Designing a minibinder against a Bacillus YtzH-like protein

The target is a YtzH-like protein from an unclassified Bacillus, possibly a single domain of it: MNKHKKESTTYWWIPFCFKIRDSWKGCMKMPLNQQNQMNLLKDILNNHQTDCCGSVSECEQLERLVKSLMINSEVDHNVKNLLQEIYDYSQTGAQTGNLDDHIMSNQQKLSEWVSDIDQYS

The starting binder is: SPPIRNLRRIIQLYIADALEAIAAEPPHSEATREKIAKLLELLEALKKTDDEDEMIEILREAREAAQ

The predicted pose of the binder on its target:
């Protein structure tokens, strides 16, 4: 049954959205490359290591950065192993009642993650 | 000092959130790439300063660029 009275509005914008999206995929190099995402991630880890404190918002940003990097085929598999550990760290940090203790207890790993990421960069 | 360090971290987080939001919204026009480039530039400038007034100006510029 095609007796719906939204044919003008629905039909008008659906094809334009599809064409625009396909054109952008073909023309865009990329908006934020994996090096930029790695640099953002390192910045948060460095702050946690140096300051021995942080915020839940920083842990949530780490989690989002890790998720984005894990699906990126350009990221080396050794880095993805580190990202899994950083993901677990960030999830625990976002949910803990004592984030500063979490950060302090992970000081050795924070140092190693930053150093290892720099090695693979 | 803790107050300046905290201010830098807040601004770093703001810029990172803005970059993530802009990168997630298609289409990625030349204007979008210019926003990303400006925000990355501001992030580098933020790392080079210890002046609170400069950090606040960086935040103002970052908010303007993210719009």

Every structure and effect on binding described here is a computed prediction, plausible but unmeasured.

The first trial makes the binder replacements Glu20Asp, His28Arg and Glu30Gln. Glu20 hydrogen-bonds to the target's Gln61 and forms a salt bridge with its Arg64, loop residue His28 rests on target Pro31, and Glu30 has no stable partner. The result is a predicted loss, and the set is dropped. No reliable binding arrangement emerges. The shorter aspartate may not reach glutamate's partners, but any of the replacements could be responsible.

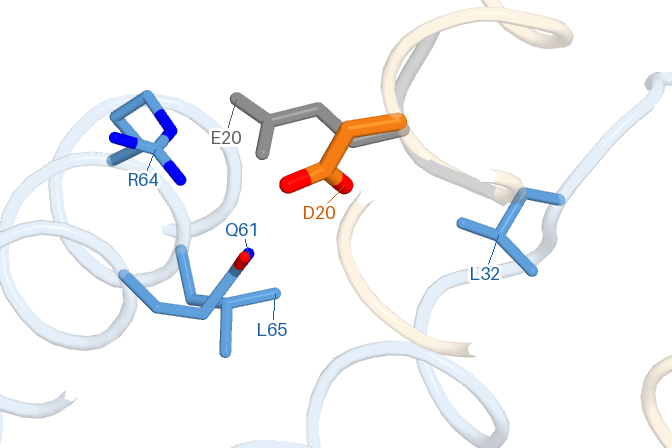
Glu20Asp is overlaid on the earlier pose near target Gln61 and Arg64, with the old side chain gray, the new one orange and target residues blue. Dashes in these pictures mark polar contacts in a single prediction; the text follows the consensus of the predictions, so the two can differ.

The next trial, Arg33Tyr, changes a residue in the binder's second helix that has no lasting hold on the target. A large predicted gain makes this the best design so far. Tyr33 hydrogen-bonds to the backbone of target Lys29 and lies against Lys29 and Pro31. The binder shifts, and its Ala23 leaves Pro31. Tyrosine probably suits this target loop because its ring can cover proline while its hydroxyl reaches the backbone.

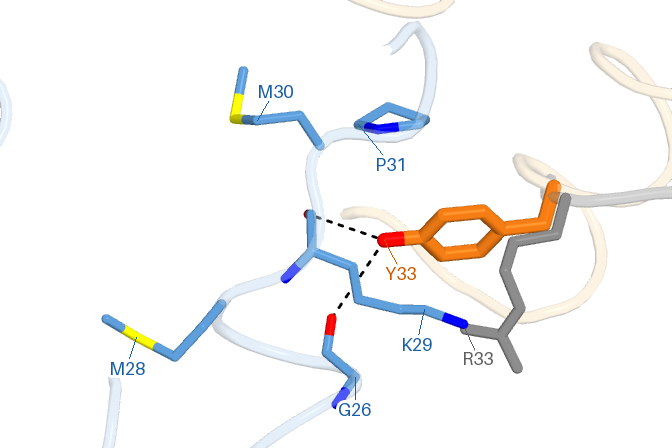
Arg33Tyr is shown beside target Lys29, Met30 and Pro31.

Ala45Glu puts a charge at another second-helix position without a steady partner. It is predicted to be harmless but no improvement, and is not kept. The glutamate also stays clear of the target, which likely explains the indifference.

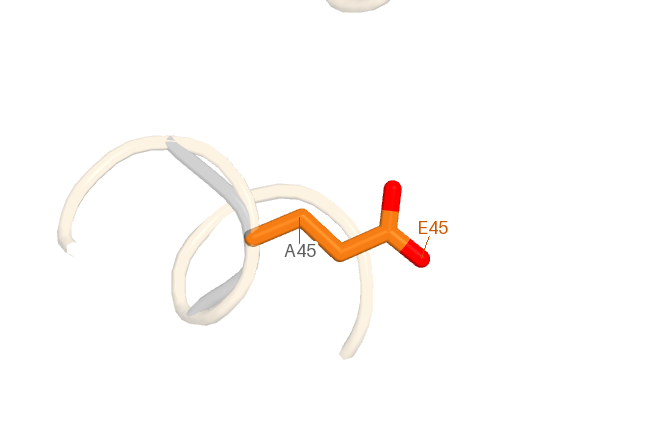
Ala45Glu is shown with the old binder overlaid on the new pose and no target residue close enough to draw.

Asp17Leu, Leu19Phe and Glu20Thr come together in the binder's first helix. Asp17 and Glu20 both pair with target Arg64, Glu20 also meets Gln61 and Leu65, and Leu19 sits against the target's Leu32 and Leu40. The combination is predicted to be very harmful and is discarded. The binder finds no dependable placement, perhaps because polar contacts vanish just as a bulky ring crowds the leucines.

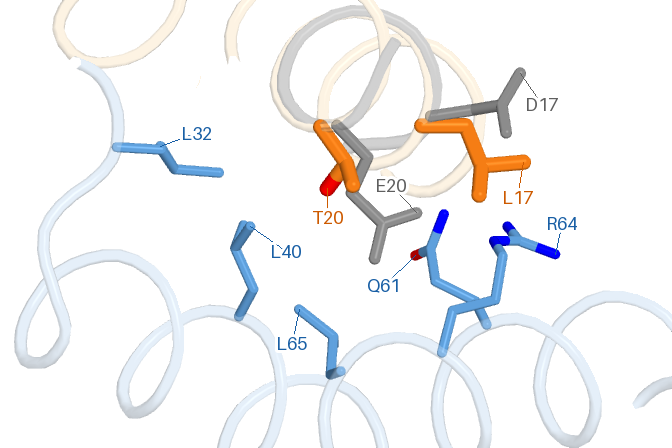
Glu20Thr and Asp17Leu are overlaid on the earlier pose near target Gln61, Arg64 and Leu65.

His28Glu replaces the binder histidine that lies on target Pro31. This brings a predicted loss, so histidine stays. The pose moves and Glu28 only grazes target Trp24. A carboxylate is probably a poor substitute for a flat ring against proline.

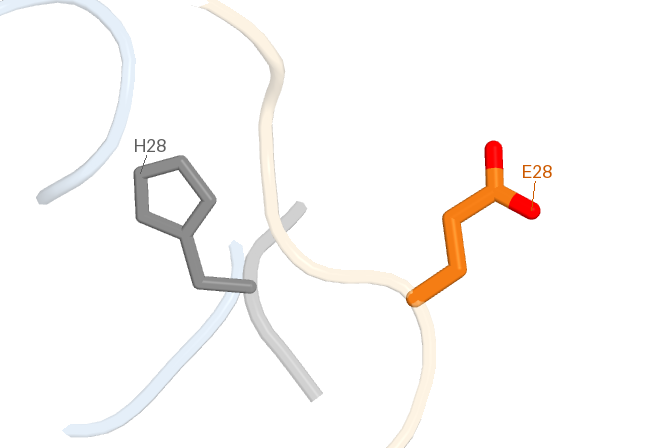
His28Glu is shown with the old binder overlaid on the new pose and no target residue within drawing range.

Another trial combines Leu19Phe, Glu20Phe and Ala23Glu. Binder Leu19 and Ala23 both touch target Leu32, Leu19 also touches target Leu40, and Glu20 engages Gln61, Arg64 and Leu65. The predicted loss is large, and none is retained. Again no trustworthy complex forms. Added bulk and a charge beside a nonpolar patch are plausible causes that cannot be separated here.

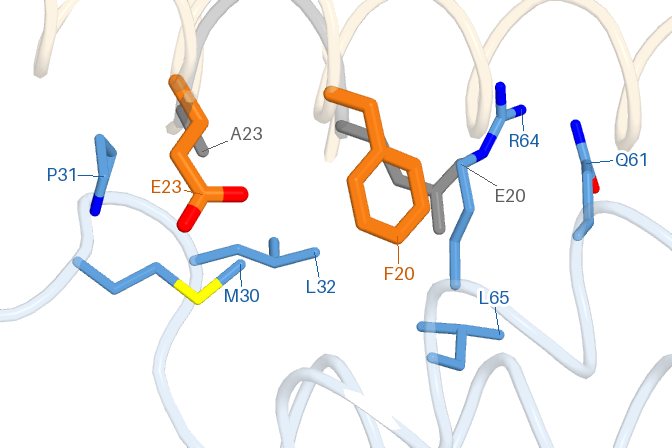
Glu20Phe and Ala23Glu appear with target Pro31, Leu32, Gln61, Arg64 and Leu65.

Glu20Gln alone neutralizes the binder side chain that bonds to target Gln61 and Arg64 and leans on Leu65. It is predicted to be helpful and joins Tyr33 in the best design so far. Gln20 keeps the Leu65 contact but gives up the polar ones, while the backbone of binder Leu13 gains a hydrogen bond to Gln61. The salt bridge is evidently dispensable, and a neutral group of the same length may sit more comfortably beside leucine.

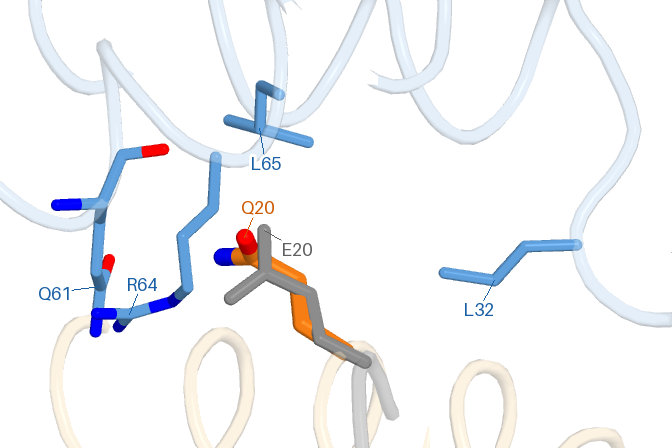
Glu20Gln is shown among target Leu32, Gln61, Arg64 and Leu65.

Thr32Lys lengthens a second-helix binder residue that has no consistent target contact. The prediction is a loss, and threonine remains. Lys32 reaches target Pro31, but the bond between binder Leu13 and target Gln61 disappears. The new contact may not repay a disturbance elsewhere.

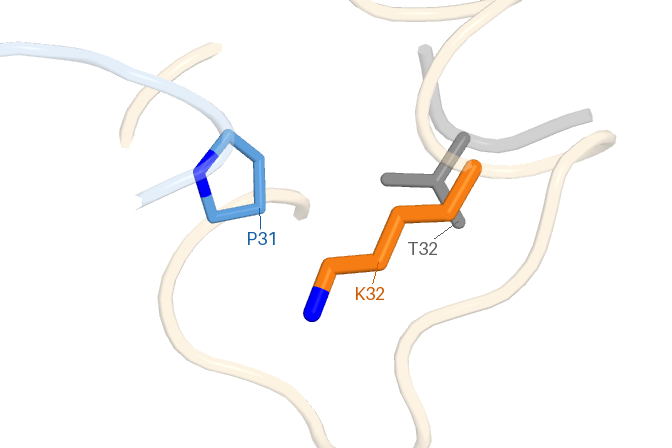
Thr32Lys is shown next to target Pro31.

Gln12Ser shortens the first-helix residue that hydrogen-bonds to target Asn47. This is predicted to be harmful and is set aside. Ser12 holds no steady contact, presumably because it is too short to span the gap.

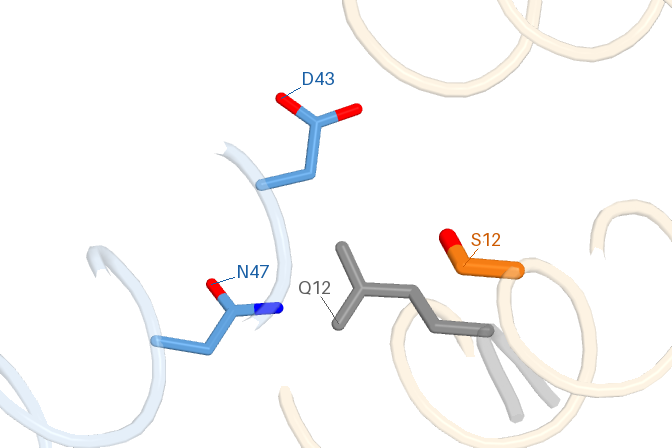
Gln12Ser is drawn with target Asp43 and Asn47.

Gln12Leu, Asp17Gln and Glu30Pro are then tried together. In the binder, Gln12 bonds to target Asn47, Asp17 pairs with target Arg64, and Glu30 is unengaged. They yield a predicted gain and all enter the best design so far. Leu12 lies against target Asp43, Gln17 merely brushes Gln61 and Arg64, and Pro30 has no partner. Binder Ala16, Gln20 and Leu43 gain packing on target Gln61, Arg64 and Leu40 respectively, although the Leu13 backbone bond goes. Closer packing seems to outweigh the lost polar bonds, but no single replacement can take the credit.

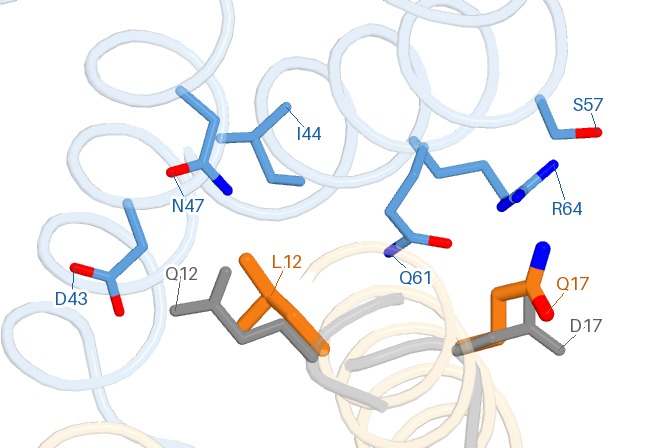
Gln12Leu and Asp17Gln are shown with target Asp43, Asn47, Gln61 and Arg64.

Arg5Gly, Leu40Phe and Lys47Arg follow. Binder Arg5 and Lys47 form salt bridges with target Asp51 and Asp43 respectively, and binder Leu40 touches target Asn36. A large predicted loss rules the set out. Phe40 spreads across the target's Leu32, Asn36 and Leu40, and Arg47 keeps its bridge. Gly5, however, contacts nothing, and binder Arg9 loses its hydrogen bond to the backbone of target Cys53. Removing Arg5 is the likeliest cause, especially as glycine also destabilizes helices, though it is not tested alone.

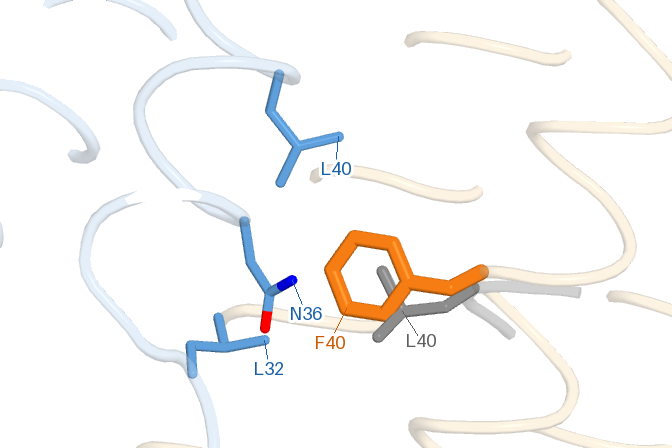
Leu40Phe is shown against target Leu32, Asn36 and Leu40.

His28Glu is now tried in the updated binder, where the histidine still rests on target Pro31. Once more it is predicted to be harmful and is left out. Glu28 finds no lasting partner, which supports a role for the contact between the rings.

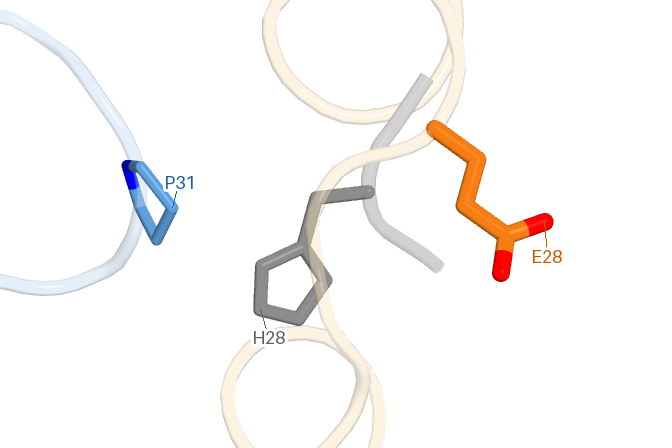
His28Glu is drawn beside target Pro31.

Ser29Thr adds a methyl group to a binder loop residue that stays off the target. The predicted effect is neutral, and serine is retained. Thr29 is equally uninvolved, so the methyl probably has nothing to fill.

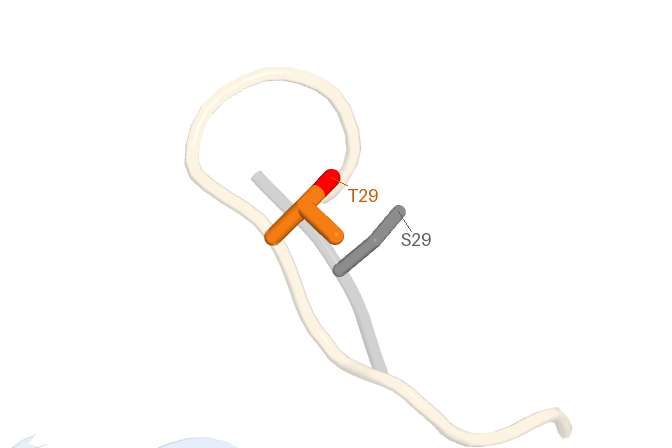
Ser29Thr is shown with no target residue near enough to include.

A further trial joins His28Glu, Thr32Lys and Glu34Met. Binder His28 lies on target Pro31, Thr32 just skims it, and Glu34 has no regular partner. The trio is predicted to be harmless, with no clear gain, and is not adopted. Glu28 and Lys32 make no steady contacts, while Met34 meets target Trp13. Since the first two are unfavorable singly, methionine against tryptophan may compensate, but that remains an inference.

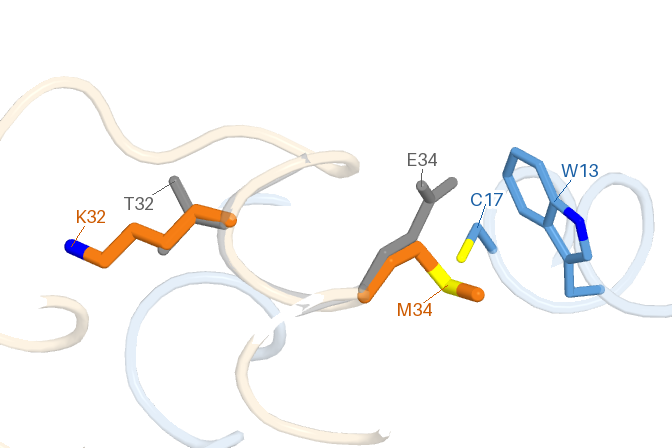
Glu34Met and Thr32Lys are shown with target Trp13 and Cys17, the old binder overlaid on the new pose.

Leu13Met alters the first-helix residue seated against target Ser57, Glu58 and Gln61. The outcome is a predicted loss, so leucine stays. Met13 keeps Glu58 and Gln61 but trades Ser57 for Ile44. These contacts do not clearly explain the result, though branched leucine may fit more snugly than flexible methionine.

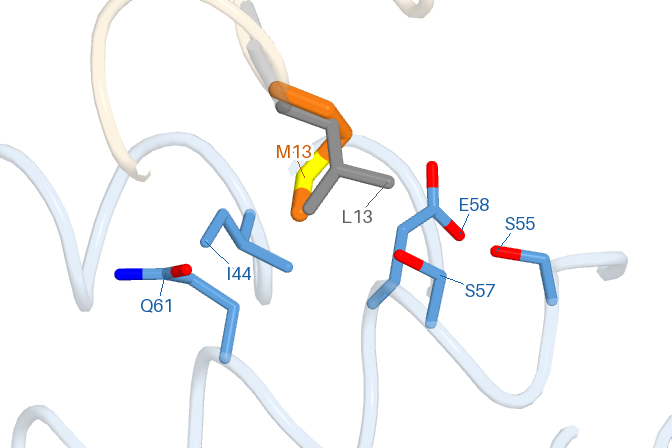
Leu13Met is shown among target Ile44, Ser57, Glu58 and Gln61.

Arg5His, Leu12Arg and Gln20Tyr change sites along the binder's first helix. Arg5 pairs with target Asp51, Leu12 lies on Asp43, and Gln20 rests against Arg64 and Leu65. Together they are predicted to be very harmful and are rejected. No credible pose remains to apportion blame. Histidine is shorter than arginine and mostly uncharged, and the larger residues at 12 and 20 may crowd the interface.

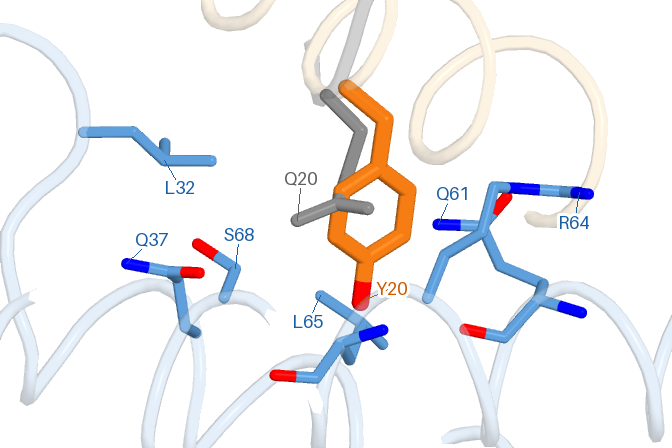
Gln20Tyr is overlaid on the earlier pose near target Gln61, Arg64, Leu65 and Ser68.

The best design overall carries Gln12Leu, Asp17Gln, Glu20Gln, Glu30Pro and Arg33Tyr. It represents a large predicted gain over the start, with a confidently modelled interface, and its sequence is: SPPIRNLRRIILLYIAQALQAIAAEPPHSPATYEKIAKLLELLEALKKTDDEDEMIEILREAREAAQ

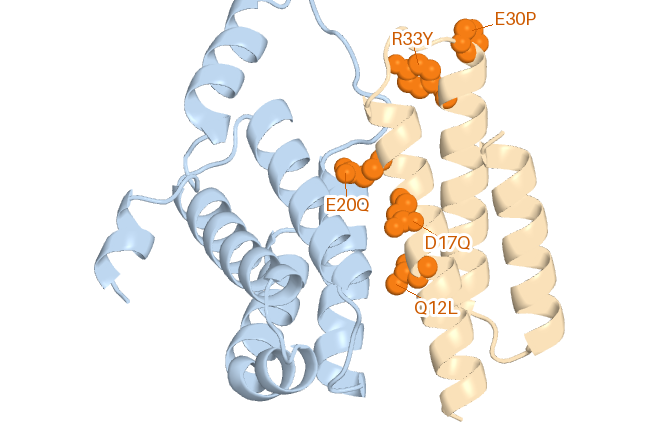
The final complex shows the target in pale blue, the binder in pale orange and the side chains that differ from the start as orange spheres.

The predictions favor a binder that meets this target's acidic residues with long, positive side chains: Arg5 at Asp51, Arg9 at Asp51, Glu58 and the Asn47 and Cys53 backbones, and Lys47 at Asp43. At the target loop around Pro31 they favor rings, namely His28 and above all Tyr33, which also bonds to the Lys29 backbone, with binder Ile36 packing alongside.

Between these regions, the favored surface is mostly aliphatic. Binder Leu12 covers target Asp43, Leu13 and Ala16 meet Gln61, and Leu19, Ala23, Leu40 and Leu43 cover the target's Leu32, Asn36 and Leu40. Neutral Gln20 suits target Arg64 and Leu65, and a salt bridge to Arg64 appears unnecessary.

The predictions argue against serine at binder position 12, methionine at 13, and glutamate at 28 or lysine at 32 as lone replacements. Less certainly, because they occur only in combinations, they disfavor losing Arg5, placing aromatic rings at 19 or 20, shortening residue 20, and adding charge at 23. The changes tried at 29 and 45, away from the target, offer no predicted benefit.